User: The target is a WGR domain-containing protein from a marine sediment metagenome.

Target sequence: MTRLVVCRASETDTGNHYHREGEKRFYVTIIRDTRVGFLLGPYSNHQEAVDHVEHGRKLATGADFWADFDSFGTVSLPAEVSKRTVFGS

Starting binder: MKIARIDFRLLDGENILITVTLESGRVVSSTVSLAEFIEKLENGENEIEVDGEKFKISRRTVRAILALIAASEGPGIDVTLFPPAKRLPN

In silico complex, binder last:
Amino acid sequence: MTRLVVCRASETDTGNHYHREGEKRFYVTIIRDTRVGFLLGPYSNHQEAVDHVEHGRKLATGADFWADFDSFGTVSLPAEVSKRTVFGS
Amino acid sequence: MKIARIDFRLLDGENILITVTLESGRVVSSTVSLAEFIEKLENGENEIEVDGEKFKISRRTVRAILALIAASEGPGIDVTLFPPAKRLPN
């Protein structure tokens, strides 16, 4: 679990020059117990992230057999927040 | 009735729109106080009420809901949860 769901990244503010009020980025997540792992993203809209959930599920299950028993989903973050994901975009 | 997906969207900093999509394809939604919703789940409630209809959920799903909402940041929380299809082996 922790090997898969933990994104190894420093939270670096990249100083987004062009963010708008309410602008968001969406990510595919895996949820195990109380922990949220970031699998794919960022995406510019909610439906794009939702459309990649099954791809993220397959990648996660391929890397960790036990991911087959987890919840999956999406989250939104402000555009200026940068999250590293396990599998990229 | 089994839940296929739950969506949470923060509307105004205090209220959250909860939308439940069932495996049958039926969709129900309602707006509740975010703080009251979180408090009920944290106090051990194993169900959610959407538009007068109650849906029993597992402790695992309660934890996933709380974790996913907490992981979201910024204006207009907009998250989707797909509950697990399988249970862990005993």

All structures and binding outcomes here are computed predictions, and none comes from an assay. Would swapping this binder, the first template, for the p.Thr80Gln + p.Pro89Tyr variant improve binding?

Advisor: No, a large setback is predicted. On the binder's edge strand, Thr80 hydrogen-bonds to target His46. Gln keeps the backbone pairing with target Thr74 but only rests against His46 and Val50. In the binder's tail, Tyr89 loses proline's contact with target Phe69. Either loss could matter.

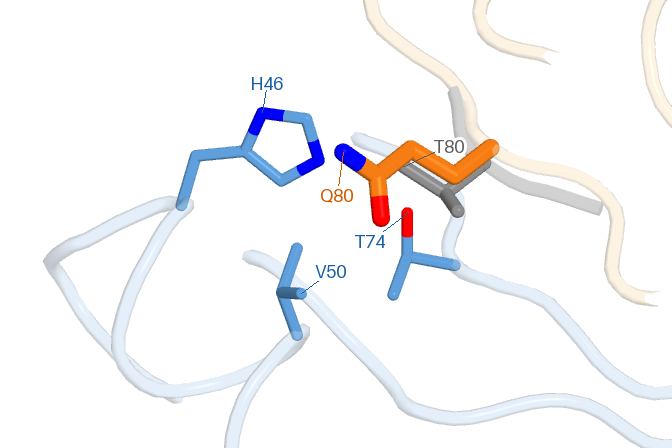
Replacement p.Thr80Gln by target His46, Val50 and Thr74, with the old side chain overlaid in gray, the new one orange and target residues blue. In every panel, a dashed line is a polar contact in that particular model; some don't hold up in repeat predictions, and the text doesn't count them.

User: Does p.Ile77Phe + p.Leu81Phe help or hurt?

Advisor: It helps in the model, and this variant becomes the template. Binder Phe81 settles against target Ser71, which Leu only grazed, while loop residue Phe77 stays peripheral. New backbone hydrogen bonds join binder Asp78 to target Ser76 and binder Ala85 to target Asp68. The strand may sit better, though neither replacement can take sole credit.

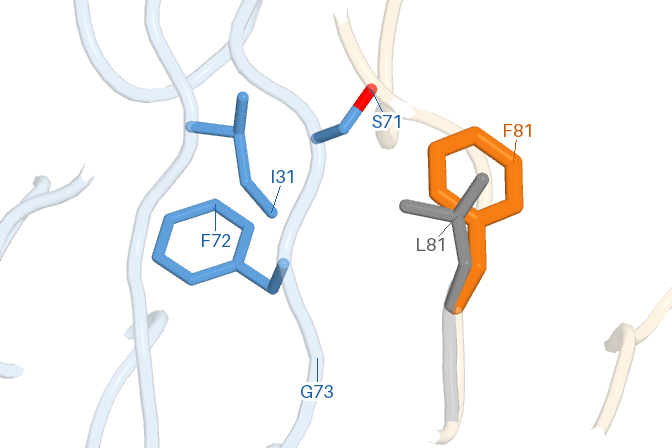
Replacement p.Leu81Phe near target Ile31, Ser71, Phe72 and Gly73.

User: Does p.Phe81Thr + p.Ala85His bind more tightly or more loosely than the template?

Advisor: Much more loosely, by prediction. The small Thr81 gives up the packing against target Ser71. Binder His85 hydrogen-bonds to target Arg57, but the backbone bond to target Asp68 disappears and the binder repositions. The new bond evidently does not compensate.

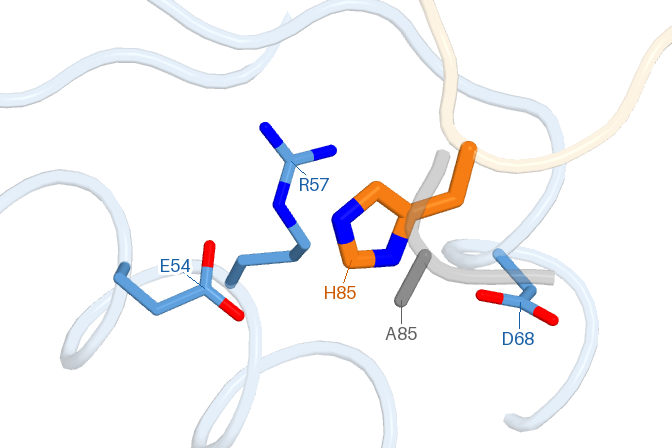
Replacement p.Ala85His near target Glu54, Arg57 and Asp68.

User: Would p.Ala64Gly + p.Ala71Phe improve on the template?

Advisor: No, it is a predicted setback. Both sit in the binder's second helix. Gly64 lacks the methyl group that met target Ile31, and glycine tends to destabilize helices. Phe71 reaches target Phe38 as well as Val36, but binder Ala85 loses its backbone bond to the target.

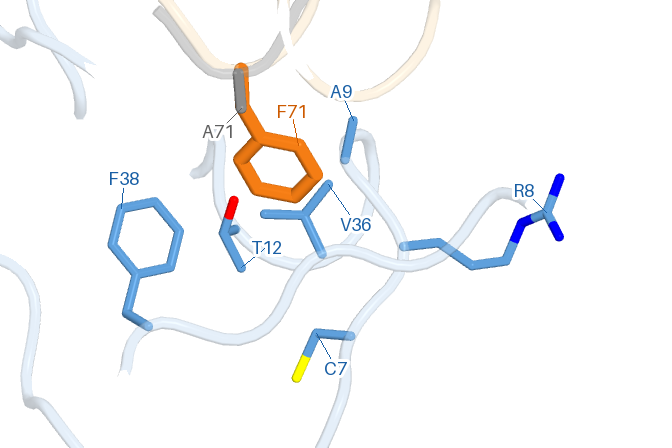
Replacement p.Ala71Phe, old binder overlaid, near target Val36 and Phe38.

User: Does p.Thr80Leu + p.Phe82Leu help or hurt?

Advisor: It hurts badly in the model. The backbone pairing survives, but binder Leu80 cannot hydrogen-bond to target His46, and binder Leu82 keeps target Val53 while losing the packing against target Phe72. A polar bond and an aromatic contact go together, probably both at a cost.

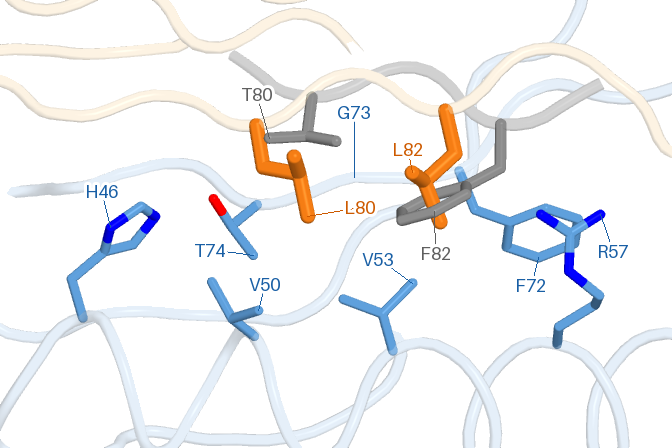
Replacements p.Thr80Leu + p.Phe82Leu near target His46, Val50, Val53 and Phe72.

User: Is binding tighter or looser with p.Ala67Phe + p.Phe77Leu?

Advisor: Looser, the model predicts. Helix residue Phe67 meets target Thr34 just as Ala did, and binder Leu77 remains marginal. Binder Arg63 loses its salt bridge to target Asp33, perhaps disturbed by the ring one helical turn away, and binder Asp78 loses a backbone bond to target Ser76.

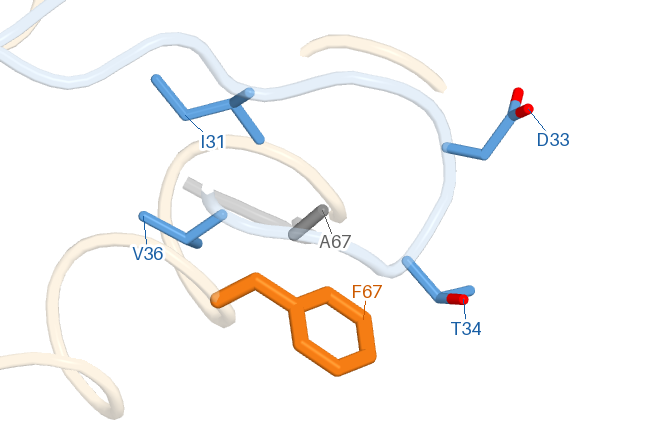
Replacement p.Ala67Phe near target Ile31, Asp33, Thr34 and Val36.

User: Would p.Glu73Val + p.Val79Leu be an improvement?

Advisor: No, a setback is expected. Like Glu, loop residue Val73 bonds to the backbone of target Ser76 and lies against Leu77 and Pro78. Binder Leu79 only skims the target. Binder Asp78 loses a backbone bond, but the contacts offer little else to explain the decline.

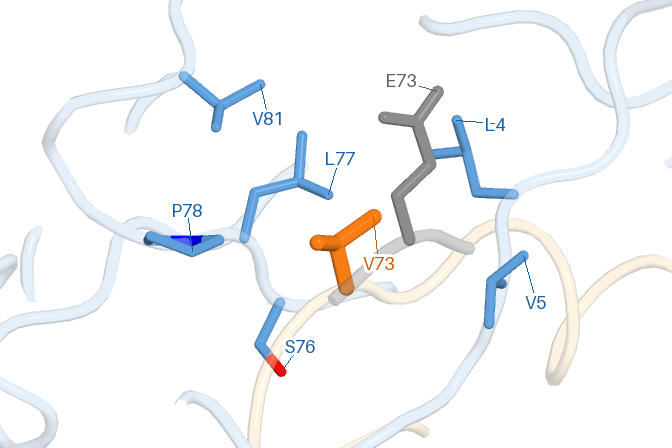
Replacement p.Glu73Val near target Ser76, Leu77 and Pro78.

User: Does p.Ser72Gln + p.Val79Leu help or hurt?

Advisor: Neither, by prediction, so the template stays. The longer binder Gln72 reaches target Val75 and hydrogen-bonds to target Ser76, both of which Ser merely brushed. However, binder Asp78 loses its bonds to that same serine, so gain and loss may cancel. Leu79 again adds little.

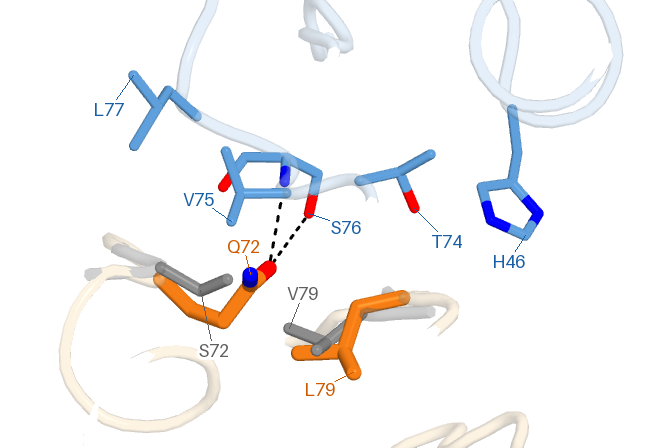
Replacements p.Ser72Gln + p.Val79Leu near target Thr74, Val75 and Ser76.

User: Does p.Thr80Ser + p.Phe82Tyr bind more tightly or more loosely?

Advisor: Neither; predicted binding is about the same. Binder Ser80 retains a hydroxyl and the hydrogen bond to target His46. Binder Tyr82 keeps a ring against target Val53 and Phe72, and adds Gly73. This suggests that the hydroxyl and the ring are what these positions need.

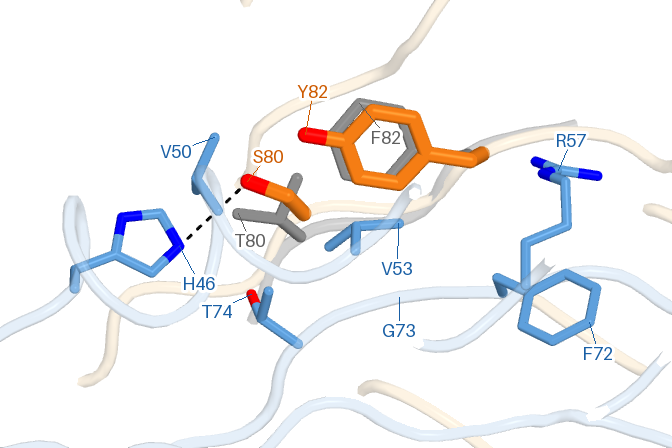
Replacements p.Thr80Ser + p.Phe82Tyr near target His46, Val53, Phe72 and Gly73.

User: Would switching to p.Gly74Ile + p.Thr80His improve binding?

Advisor: No, the model shows a large setback. Binder His80 loses both the bond to target His46 and the backbone pairing with target Thr74, and the binder sits differently. Histidine may be too bulky here. Ile74 scarcely reaches the target and could also strain a loop where glycine allowed flexibility.

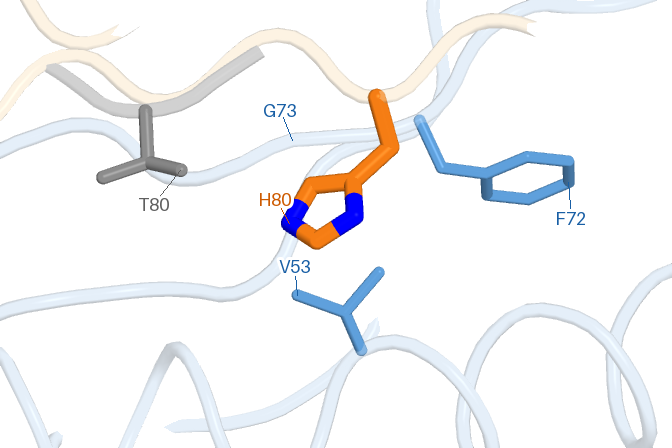
Replacement p.Thr80His, old binder overlaid, near target Val53, Phe72 and Gly73.

User: Does p.Glu73Gln + p.Phe82Leu help or hurt?

Advisor: It is predicted to hurt. Binder Gln73 keeps glutamate's contacts without its charge, while binder Leu82 again loses the packing against target Phe72. The missing ring is the visible suspect, though the charge may also count.

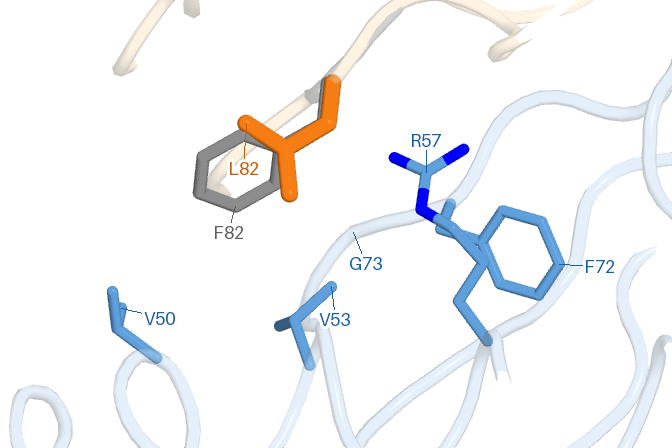
Replacement p.Phe82Leu near target Val53, Phe72 and Gly73.

User: Is p.Glu73Asp + p.Lys86Arg tighter or looser than the template?

Advisor: Neither; it is expected to bind about as well. The shorter binder Asp73 lets go of target Leu77 but keeps Ser76 and Pro78. In the tail, Arg86 preserves lysine's salt bridge to target Asp68 and its contact with Phe69. Both charges are conserved, which may explain the tolerance.

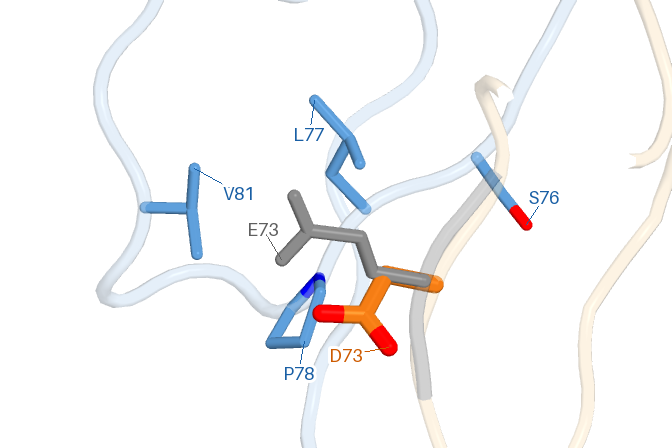
Replacement p.Glu73Asp near target Ser76, Leu77 and Pro78.

User: Would p.Ser72Arg + p.Leu88Ile improve on the template?

Advisor: No, it is a computed setback. Binder Arg72 only brushes target Val75, Ser76 and Leu77, as Ser did, and binder Ile88 lies against target Phe69, as Leu did. The contacts do not explain this result.

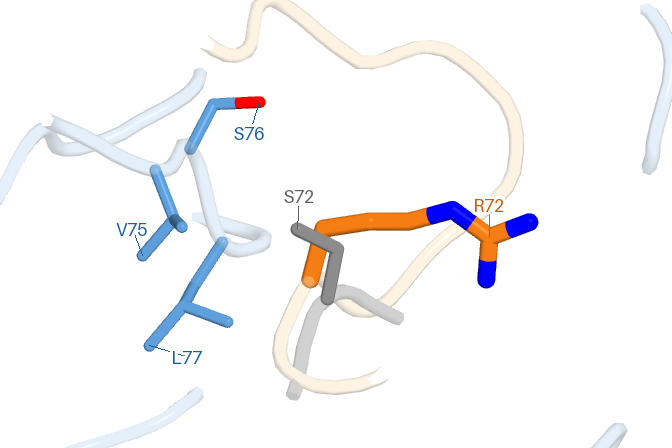
Replacement p.Ser72Arg near target Val75, Ser76 and Leu77.

User: Does p.Leu68Val + p.Lys86Tyr help or hurt?

Advisor: It hurts, by prediction. Helix residue Leu68 spans target Ile31 and Val75, whereas the shorter Val reaches only Ile31. Binder Tyr86 stays against target Asp68 and Phe69 but forfeits the salt bridge and backbone bond to Asp68. Both are plausible causes.

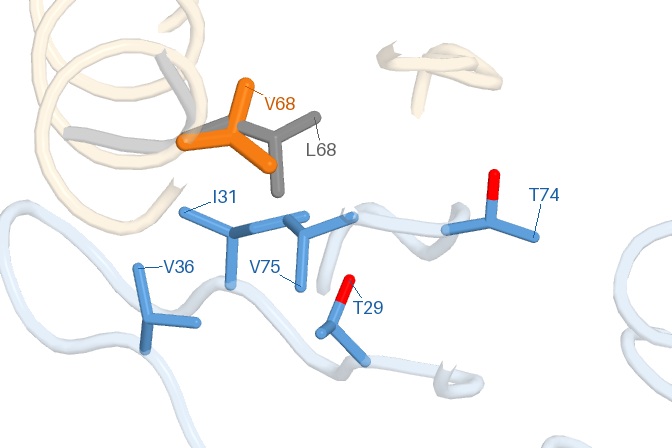
Replacement p.Leu68Val, old binder overlaid, near target Thr29, Ile31 and Val75.

User: Does p.Phe81Leu + p.Lys86Glu bind more tightly or more loosely?

Advisor: More loosely in the model. Returning to Leu81 gives up the binder's packing against target Ser71. Binder Glu86 makes no lasting contact, probably repelled by target Asp68, and nearby binder Pro84 comes away from target Phe69 and Asp70.

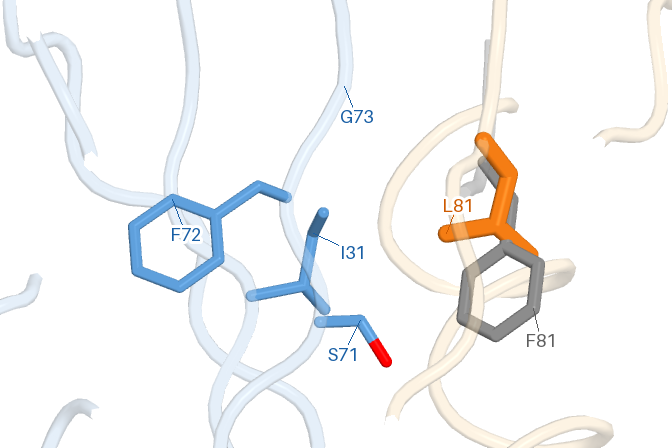
Replacement p.Phe81Leu near target Ile31, Ser71, Phe72 and Gly73.

User: Would p.Ala67Gly + p.Glu73Arg be an improvement?

Advisor: No, a setback is predicted. Gly67 largely loses the helix's contact with target Thr34, and binder Arg73 keeps target Ser76 and Leu77 but loses Pro78. Each variant lacking an acid at binder position 73 fares worse, although each carries another replacement and no salt bridge there accounts for the pattern.

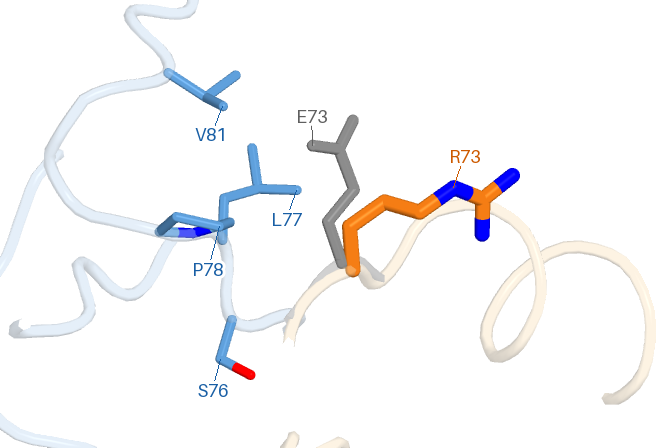
Replacement p.Glu73Arg near target Ser76, Leu77 and Pro78.

User: Does p.Gly76Asn + p.Asp78Ile help or hurt?

Advisor: It is predicted to help, and this variant becomes the template. Binder Gly76 could bond to target Lys24 only through its backbone, whereas Asn lies against the lysine and offers a side-chain hydrogen bond. Binder Ile78 keeps the bonds to target Ser76 and the contact with His46, and adds Phe26. A branched, nonpolar side chain plausibly suits both the strand and these rings better than Asp, though the two replacements cannot be separated.

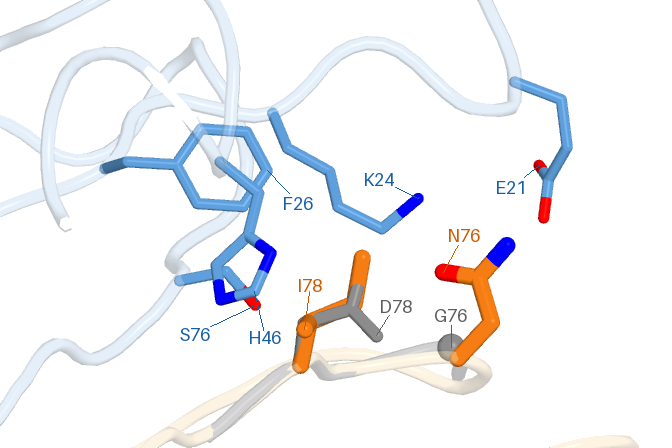
Replacements p.Gly76Asn + p.Asp78Ile near target Lys24, Phe26, His46 and Ser76.

User: Which design is best overall?

Advisor: This last template, which carries p.Gly76Asn + p.Ile77Phe + p.Asp78Ile + p.Leu81Phe. It is predicted to bind far better than the starting binder, with a confidently modelled interface.

Final binder: MKIARIDFRLLDGENILITVTLESGRVVSSTVSLAEFIEKLENGENEIEVDGEKFKISRRTVRAILALIAASEGPNFIVTFFPPAKRLPN

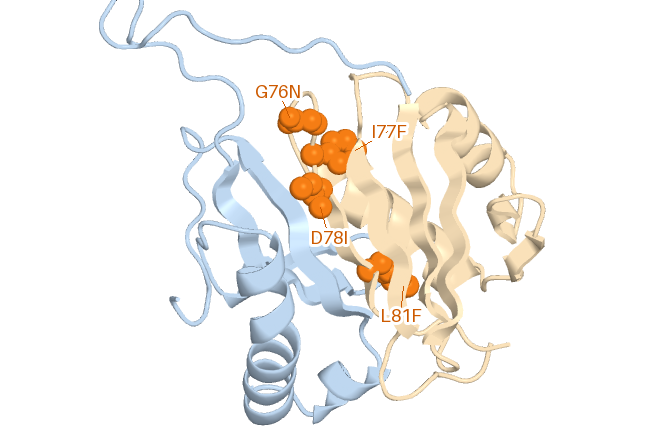
The final complex, with the target pale blue, the binder pale orange and side chains that differ from the start as orange spheres.

User: What does this target want from a binder?

Advisor: The predictions favor a strand whose positions 78, 80 and 82 pair with the backbone of target Ser76, Thr74 and Phe72. Since replacements come in pairs, the side-chain preferences are inferences. Binder position 80 wants a small hydroxyl residue for target His46, and 82 an aromatic ring for target Val53 and Phe72. The best design also has Ile78 against target Phe26, Phe81 against target Ser71, and Asn76 at target Lys24.

On one flank, the predictions favor Lys or Arg at binder position 86 for target Asp68. On the other, they favor an acid at 73 and a helix that keeps Leu68 against target Ile31 and Val75, Arg63 paired with target Asp33, and alanines at 64, 67 and 71. They disfavor larger residues at binder position 80, leucine at 82, loss of the positive charge at 86, and glycine or bulky rings in place of those alanines.